# Designing a minibinder for a bacterial PTS system IIA component

Target, the IIA component of a bacterial PTS system: MKEMYQFIIATHGLFAEGIKNSIEIILGKFENLSTLSCYTDSNFNLKKEIDEILKKYNNKEVIVITDIFGGSVNNLFMEEIPLNKNIHLITGLNLPLVLNLLGEQENYLIPEELIQNSMEISSDAVKYCNLELTKTSKNEDEDF

Starting binder: HKYHHSKFFRGYQRILEVFVRNTIAAAPDKSERTIALKAELEEILARGLAALRRARSPVAEALVFGKYHAKLLEVRARLQQ

Structure prediction before any mutation:
Amino acid sequence: MKEMYQFIIATHGLFAEGIKNSIEIILGKFENLSTLSCYTDSNFNLKKEIDEILKKYNNKEVIVITDIFGGSVNNLFMEEIPLNKNIHLITGLNLPLVLNLLGEQENYLIPEELIQNSMEISSDAVKYCNLELTKTSKNEDEDF
Amino acid sequence: HKYHHSKFFRGYQRILEVFVRNTIAAAPDKSERTIALKAELEEILARGLAALRRARSPVAEALVFGKYHAKLLEVRARLQQ
Repeated sequence: MKEMYQFIIATHGLFAEGIKNSIEIILGKFENLSTLSCYTDSNFNLKKEIDEILKKYNNKEVIVITDIFGGSVNNLFMEEIPLNKNIHLITGLNLPLVLNLLGEQENYLIPEELIQNSMEISSDAVKYCNLELTKTSKNEDEDF
Repeated sequence: HKYHHSKFFRGYQRILEVFVRNTIAAAPDKSERTIALKAELEEILARGLAALRRARSPVAEALVFGKYHAKLLEVRARLQQ
């Protein structure tokens, strides 16, 4: 199978589904991208959902991306890391990070290298655009 | 002097490339119309990648990316009709 990775986006609420929709618009559909939109109804069982999705993909390298460090979703996934050698957990979900993970997945056979590359390339993704524009007005590229 | 491309420069290139690949793969129809639309995707991709290489600031990269990505989105919408 070409896709050795399974990506799981897990968030408080519908953010996971929303960002997957944006990814599909921007980059296209991926069969190896799953979501957990947690706490979306009164019957949601976080521990059960995490156990089920991890068991489903226990034969792949799993990359989990959660919304916030310290949130219950991330904390429960963190408890799985010592128990499951195939789980890699990133927190602080943002669109550039996930676009790079998906776009570069075929270029990295080692999960840690894919993750390190994606974190580096997206490390300045949060920009104050008013400041960025002042930098451009002082450069040679004003007439492109 | 030289402009060194932004940290996300490779990201822009990859998004355009993967979009075109996925869009072509999702349209197996071999009609003359579909073949022409796929050729249009490849042409926009080639021009977008060339324009990205010529960009001389992070804002220029972003503007070039947005321009060509929007063109690709329009073609995908036509393929899906």

All structures and outcomes here are computer predictions, and none has been confirmed by experiment.

## Helix 1 and the surrounding framework

What does R56M/L63F, in a binder loop and helix 3, do to the starting design?

Result: Predicted binding is essentially unchanged. Neither position makes lasting contact with the target before or after the edits, so the starting design remains the current lead.

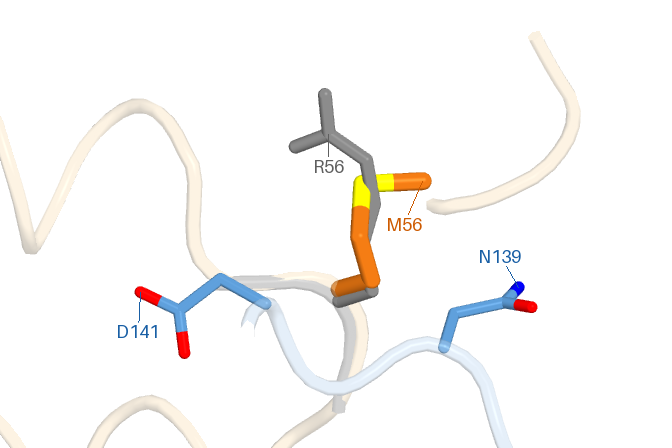
R56M near target N139 and D141, with the old side chain gray, the new one orange and target residues blue. Throughout, dashed lines are the polar contacts of just the one model drawn; only those that persist from model to model count as bonds in the text.

How does R14M/R21K, both in helix 1, compare?

Result: This candidate is predicted to bind better and becomes the current lead. Binder M14 gives up arginine's salt bridge to target E104 but still lies against G103 and E104, and it also reaches L27 and N100. Binder K21 preserves the salt bridge to target E106. Nearby, binder V18 gains target G103, while binder I15 loses target L99. Methionine's flexible, nonpolar chain may suit this surface, although the two edits share the credit.

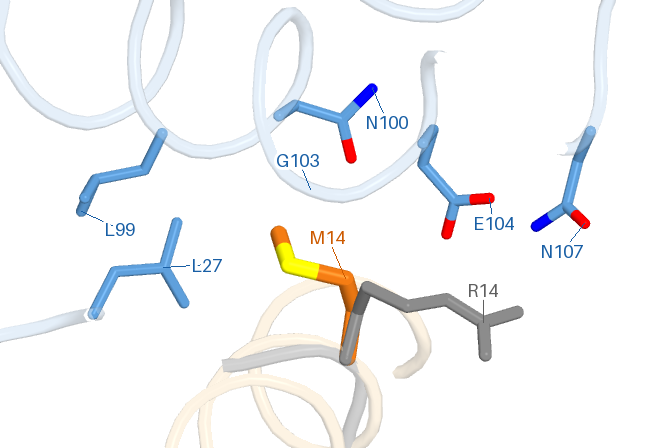
R14M among target L27, N100, G103 and E104.

What happens when G11F adds an aromatic ring to helix 1?

Result: Predicted affinity increases, and G11F is carried forward. Glycine only grazes target N100 and I121, whereas phenylalanine nestles against P96, L99, N100 and I121. The ring probably fills a largely hydrophobic space that glycine leaves empty. Its neighbors adjust: binder F8 trades target P96 for D124 and A125, binder K7 swaps a hydrogen bond to target S123 for a salt bridge to D124, and binder M14 loses target N100.

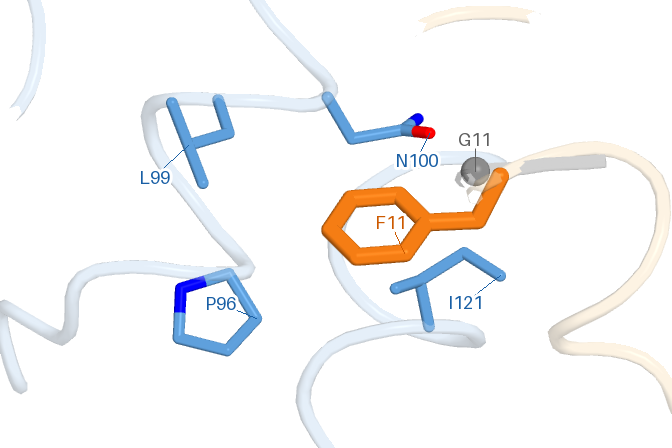
G11F with target P96, L99, N100 and I121.

How does F11M/R54N/V64D, spread over all three helices, fare?

Result: The calculation disfavors it, and the current lead stands. Binder M11 keeps target P96 and I121 but loses L99 and N100, suggesting that a slender chain covers this site less fully than a ring. Binder positions 54 and 64 stay clear of the target, though changing them could affect the binder's own fold.

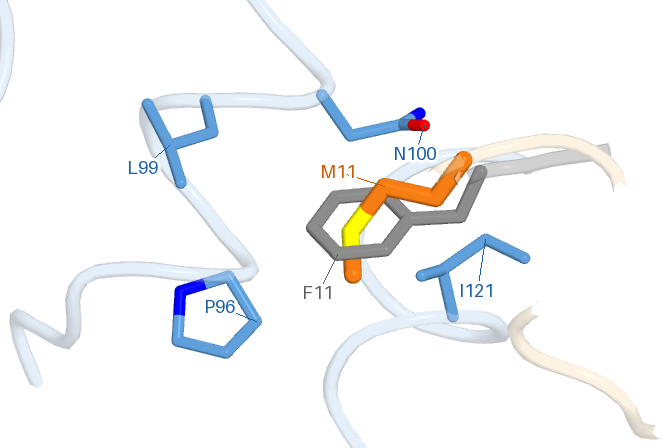
F11M beside target P96, L99, N100 and I121.

What is the effect of M14N/R76W, in helices 1 and 3?

Result: This candidate is predicted to bind far worse and is dropped. Binder N14 still touches target G103 and E104 and even adds a hydrogen bond to the G103 backbone. Binder R76, however, hydrogen-bonds to the backbone of target E24 and I25, and W76 has no lasting contact at all. Losing arginine's long reach and hydrogen-bond donors is a plausible cause, but the more polar residue at 14 may also contribute.

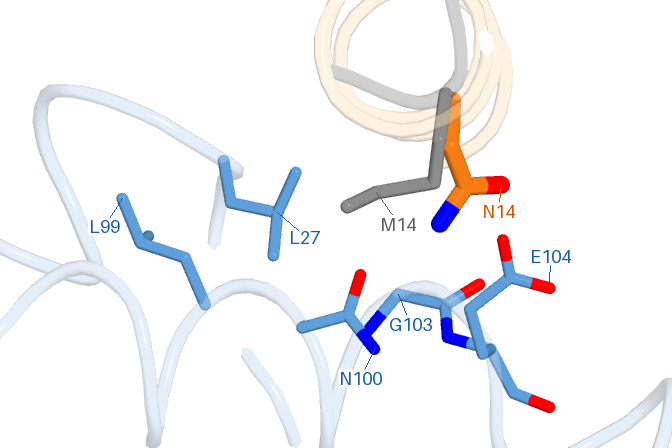
M14N near target N100, G103 and E104.

Does K2E, a charge reversal in the binder's N-terminal loop, matter?

Result: It is predicted to be tolerated, with no real gain, and is not kept. Neither lysine nor glutamate engages the target. Binder V59 loses touch with target E132, at no apparent cost.

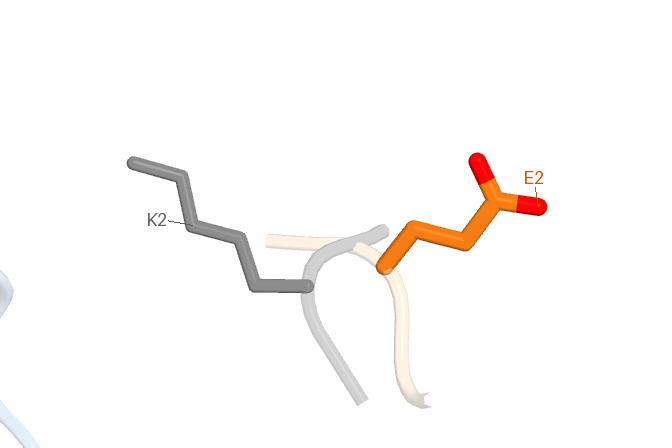
K2E, with no target residue close enough to be drawn.

What follows from F11Q, which puts an amide side chain in helix 1?

Result: Predicted affinity decreases sharply, so F11 stays. Binder Q11 hydrogen-bonds to the backbone of target P96 and still touches I121, but the ring's packing against P96, L99 and N100 is gone. Since this edit is made alone, it is good evidence that a hydrogen bond here does not replace broad nonpolar coverage.

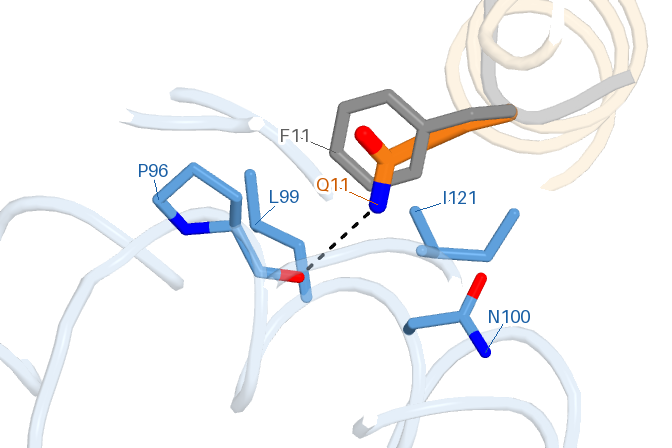
F11Q facing target P96, L99, N100 and I121.

## The start of helix 1 and the contacts of helix 3

How does the binder respond to F8W/F9P/V59M, in helices 1 and 3?

Result: It is more likely to bind, by the model, and all three edits enter the current lead. Like phenylalanine, binder W8 rests against target I121, A125 and K127, but it also hydrogen-bonds to D124, something the indole NH allows. Binder K7 loses its salt bridge to target D124 and settles against E120. Binder P9 makes no lasting contact, and M59 keeps target E132 while losing L133 and T136. Tryptophan offers the most visible explanation, but its effect is not isolated.

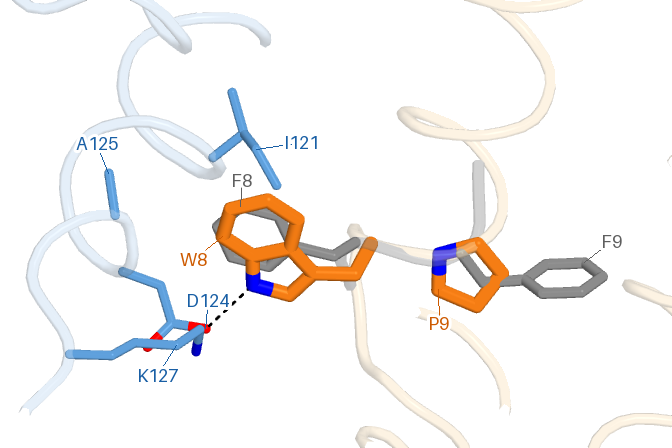
F8W and F9P near target I121, D124, A125 and K127.

What does K2E do in this new background?

Result: Again, predicted binding hardly moves, and the current lead keeps K2. Binder position 2 remains away from the target. Binder M59 loses target E132, which suggests that this peripheral contact contributes little.

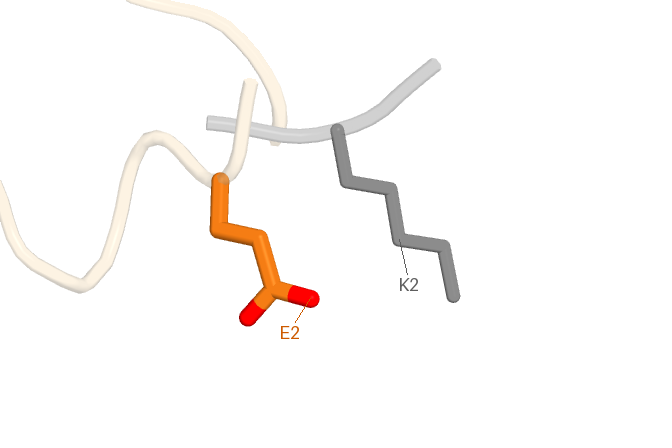
K2E with the old binder laid onto the new pose and no target residue near enough to be drawn.

What comes of pairing helix 1 and helix 3 edits in I15F/H69L?

Result: The pair is predicted to be very damaging and is set aside. Binder F15 retains target I26 and L27 and adds L99. Binder L69, however, loses histidine's contact with target I26, including a backbone hydrogen bond that leucine's side chain cannot make. Binder L73 and R76 also lose packing against target I25, and R76 loses its bond to the E24 backbone. Helix 3 seems to loosen, whether from the missing histidine, the bulkier residue at 15, or both.

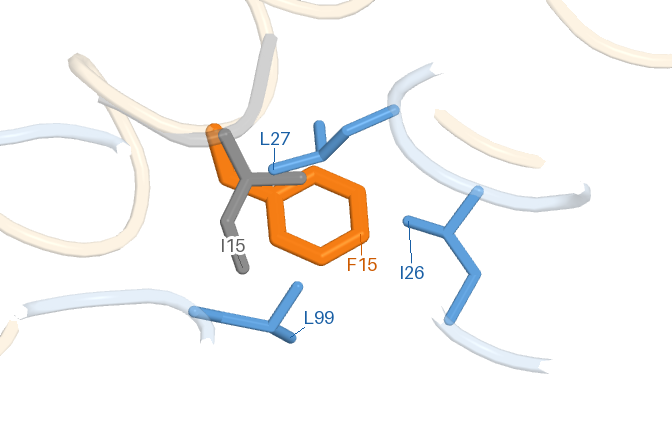
I15F alongside target I26, L27 and L99.

How does Y3F/R10I/F11L, in the N-terminal loop and helix 1, perform?

Result: This candidate is predicted to bind worse and is not adopted. Binder I10 touches target I121 but forfeits arginine's salt bridge to E104. Binder L11 holds target P96, N100 and I121 but misses L99, and binder W8 shifts from target I121 to P96. Binder position 3 stays out of contact. Either the lost charge pair or the smaller side chain at 11 could account for the decline.

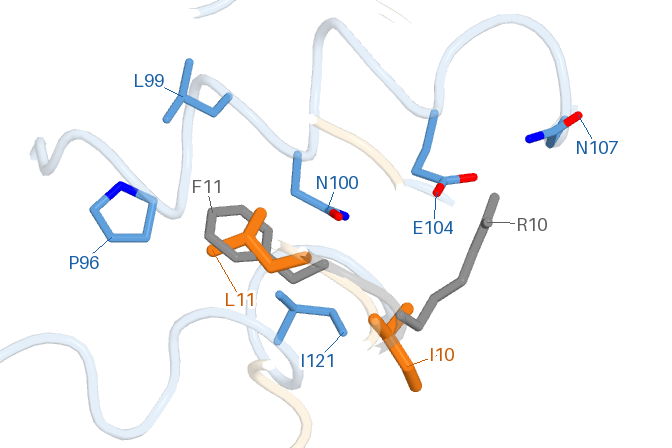
F11L and R10I with target P96, L99, N100, E104 and I121.

What about Y3E/K7N/V18A, in the same loop and helix?

Result: It is less likely to bind, by the model, so the current lead is retained. Binder N7 replaces lysine's salt bridge and packing at target E120 with a neutral hydrogen bond. The smaller A18 keeps target L27 but no longer reaches G103, and binder E3 makes no contact. Both helix edits plausibly cost something, and a new hydrogen bond from binder R10 to target Y108 does not make up for the changes.

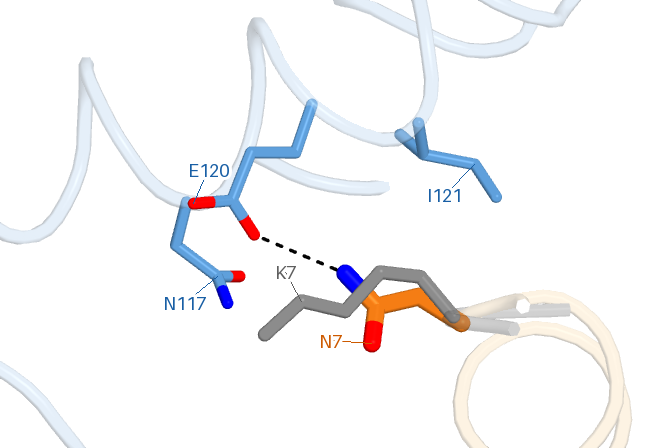
K7N near target N117, E120 and I121.

## Around target I25 to L27 and the interface rim

What does the added hydroxyl of F19Y do in helix 1?

Result: Predicted affinity decreases, and F19 is kept. Both rings contact target L27, so the visible changes lie elsewhere: binder L73 loses target I25, and binder R76 loses its hydrogen bonds to the target E24 and I25 backbone. The hydroxyl may be hard to accommodate without displacing helix 3.

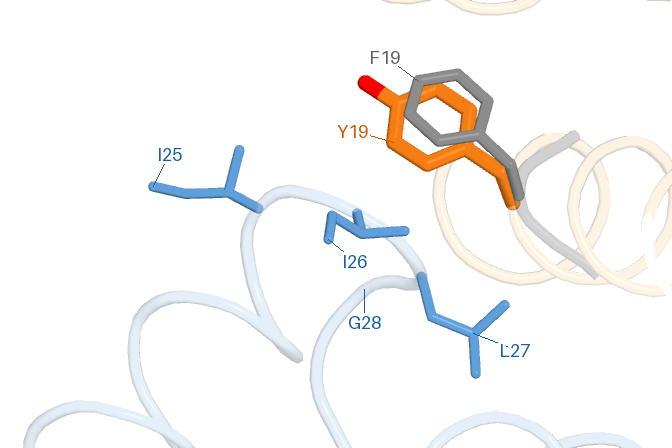
F19Y beside target I25, I26, L27 and G28.

How does L73F, in helix 3, compare with the current lead?

Result: It is disfavored by the calculation and left behind. Leucine and phenylalanine both lean on target I25, so the contacts do not explain the difference. The larger, more rigid ring may simply fit less well.

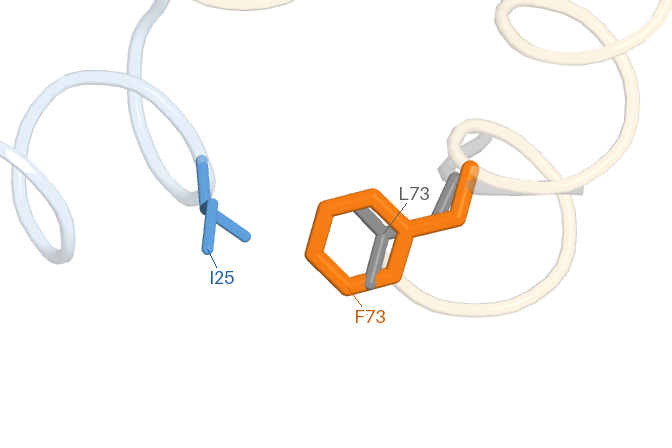
L73F next to target I25.

What is the outcome of K21L/S57K, in helix 1 and a binder loop?

Result: The pair is predicted to be tolerated without improving binding, and the current lead is unchanged. Binder L21 loses the salt bridge to target E106, while binder K57 only brushes target E140, where serine had no contact. The E106 bridge may be dispensable, unless the new lysine offsets its loss.

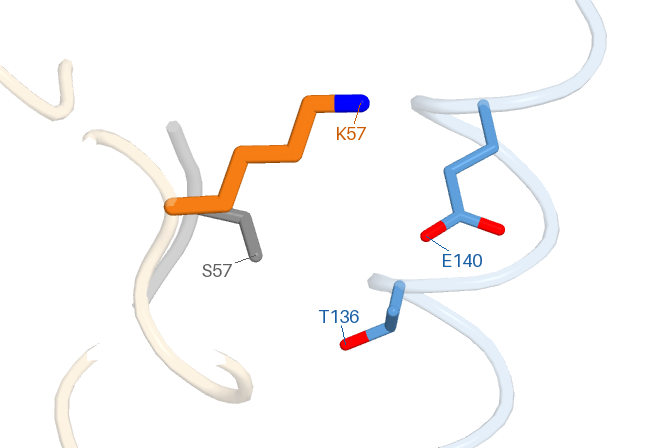
S57K near target T136 and E140.

What happens with F11Y/I15D/F19I, along one face of helix 1?

Result: This candidate is predicted to bind far worse and is discarded. The model cannot place it reliably on the target, so its contacts cannot be read. In the current lead, binder F11 covers the target site around P96 and L99, I15 meets target I26 and L27, and F19 meets L27. A charged aspartate against those nonpolar residues is a likely liability, but the three edits cannot be separated.

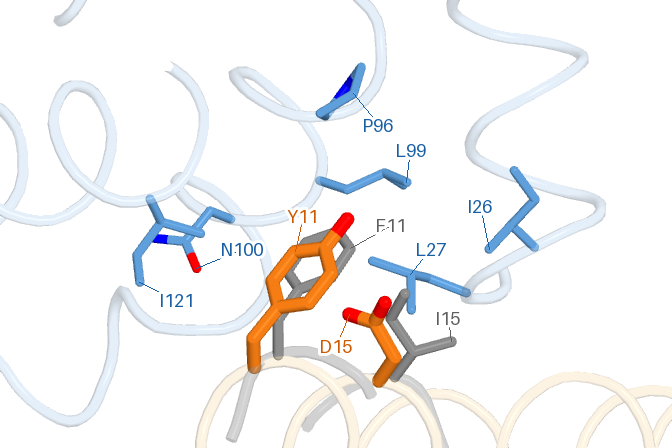
F11Y and I15D with target I26, L27, P96, L99, N100 and I121.

How does F11M/I15V/R76E, across helices 1 and 3, turn out?

Result: Predicted affinity decreases greatly, and none of these edits is kept. Binder M11 loses target N100, and the shorter V15 loses target I26. Binder E76 no longer engages target E24 or I25, and binder L73 also leaves I25. Glutamate cannot donate hydrogen bonds to backbone carbonyls as arginine can, and it may be repelled by target E24. As with R76W, the loss of this arginine accompanies a large decline, though other edits are present both times.

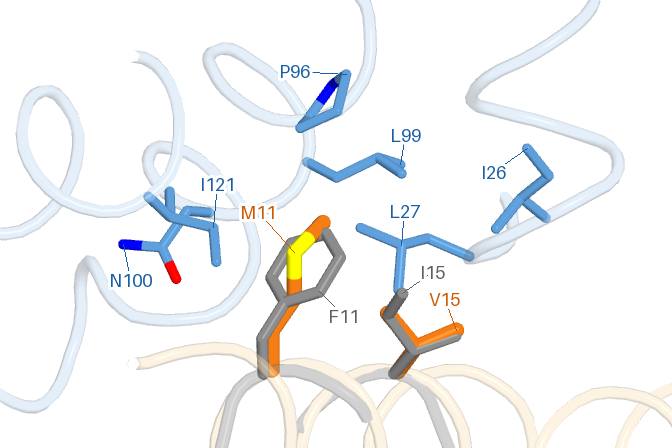
F11M and I15V facing target I26, L27, P96, L99, N100 and I121.

What does W8V/I15M/R56Y, in helix 1 and a binder loop, bring?

Result: The candidate is predicted to bind worse, and the current lead stays. Binder V8 loses all of tryptophan's contacts with target I121, D124, A125 and K127, probably because it is too short. Binder M15 keeps target L27 but loses I26, and position 56 merely skims target N139 instead of D143. The vacated tryptophan site is the most conspicuous loss, though it may not be the only cause.

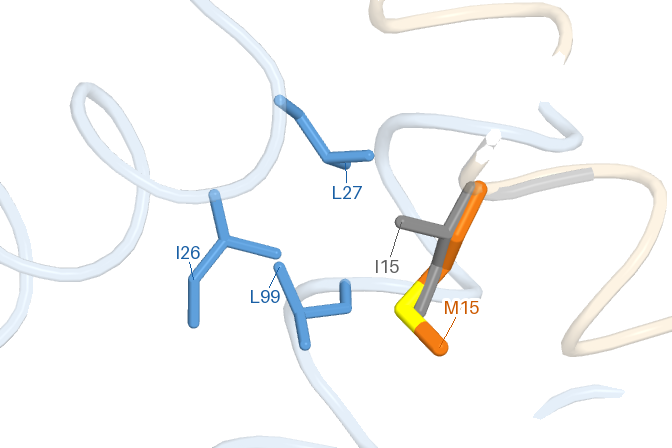
I15M near target I26, L27 and L99.

## What this target wants from a binder

The best design combines R14M/R21K, G11F and F8W/F9P/V59M. It is predicted to bind far better than the starting design, with a confidently modelled interface.

Final binder: HKYHHSKWPRFYQMILEVFVKNTIAAAPDKSERTIALKAELEEILARGLAALRRARSPMAEALVFGKYHAKLLEVRARLQQ

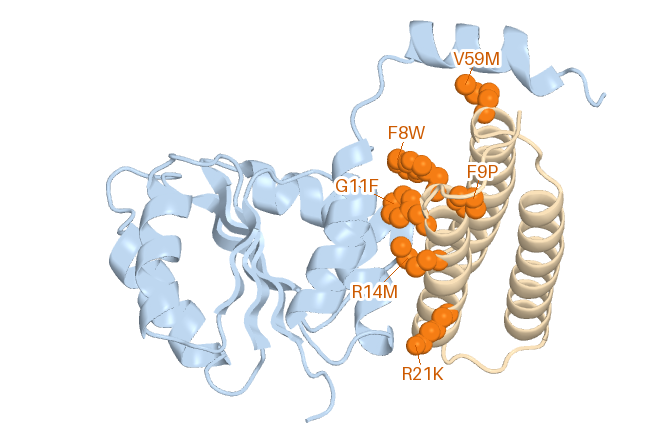
The final complex, with the target pale blue, the binder pale orange and the side chains that differ from the start as orange spheres.

The predictions favor a largely nonpolar face on binder helix 1. The clearest preference is for phenylalanine at 11, covering target P96, L99, N100 and I121. Glycine and glutamine each do worse there, as do the combinations containing methionine, leucine or tyrosine. A large aromatic at 8 suits target I121, A125 and K127, with tryptophan also bonding to D124. Binder M14 covers target G103 and E104, while I15, V18 and F19 gather around target L27.

On helix 3, the predictions favor hydrogen-bonding side chains at 69 and 76, where histidine and arginine reach the backbone of target E24 to I26, and leucine at 73 against target I25. Positive charges at binder 7 and 10 complement target E120 and E104, while the one at 21 appears less important. The evidence for most of these polar contacts comes from combined edits. Binder positions 2, 56 and 63 seem permissive.

The calculations argue against placing polar or charged groups on the nonpolar face, shrinking its side chains, or removing the helix 3 hydrogen bonds. They also caution against assuming that bigger is better, since F19Y and L73F each keep their target contact and still lower predicted affinity.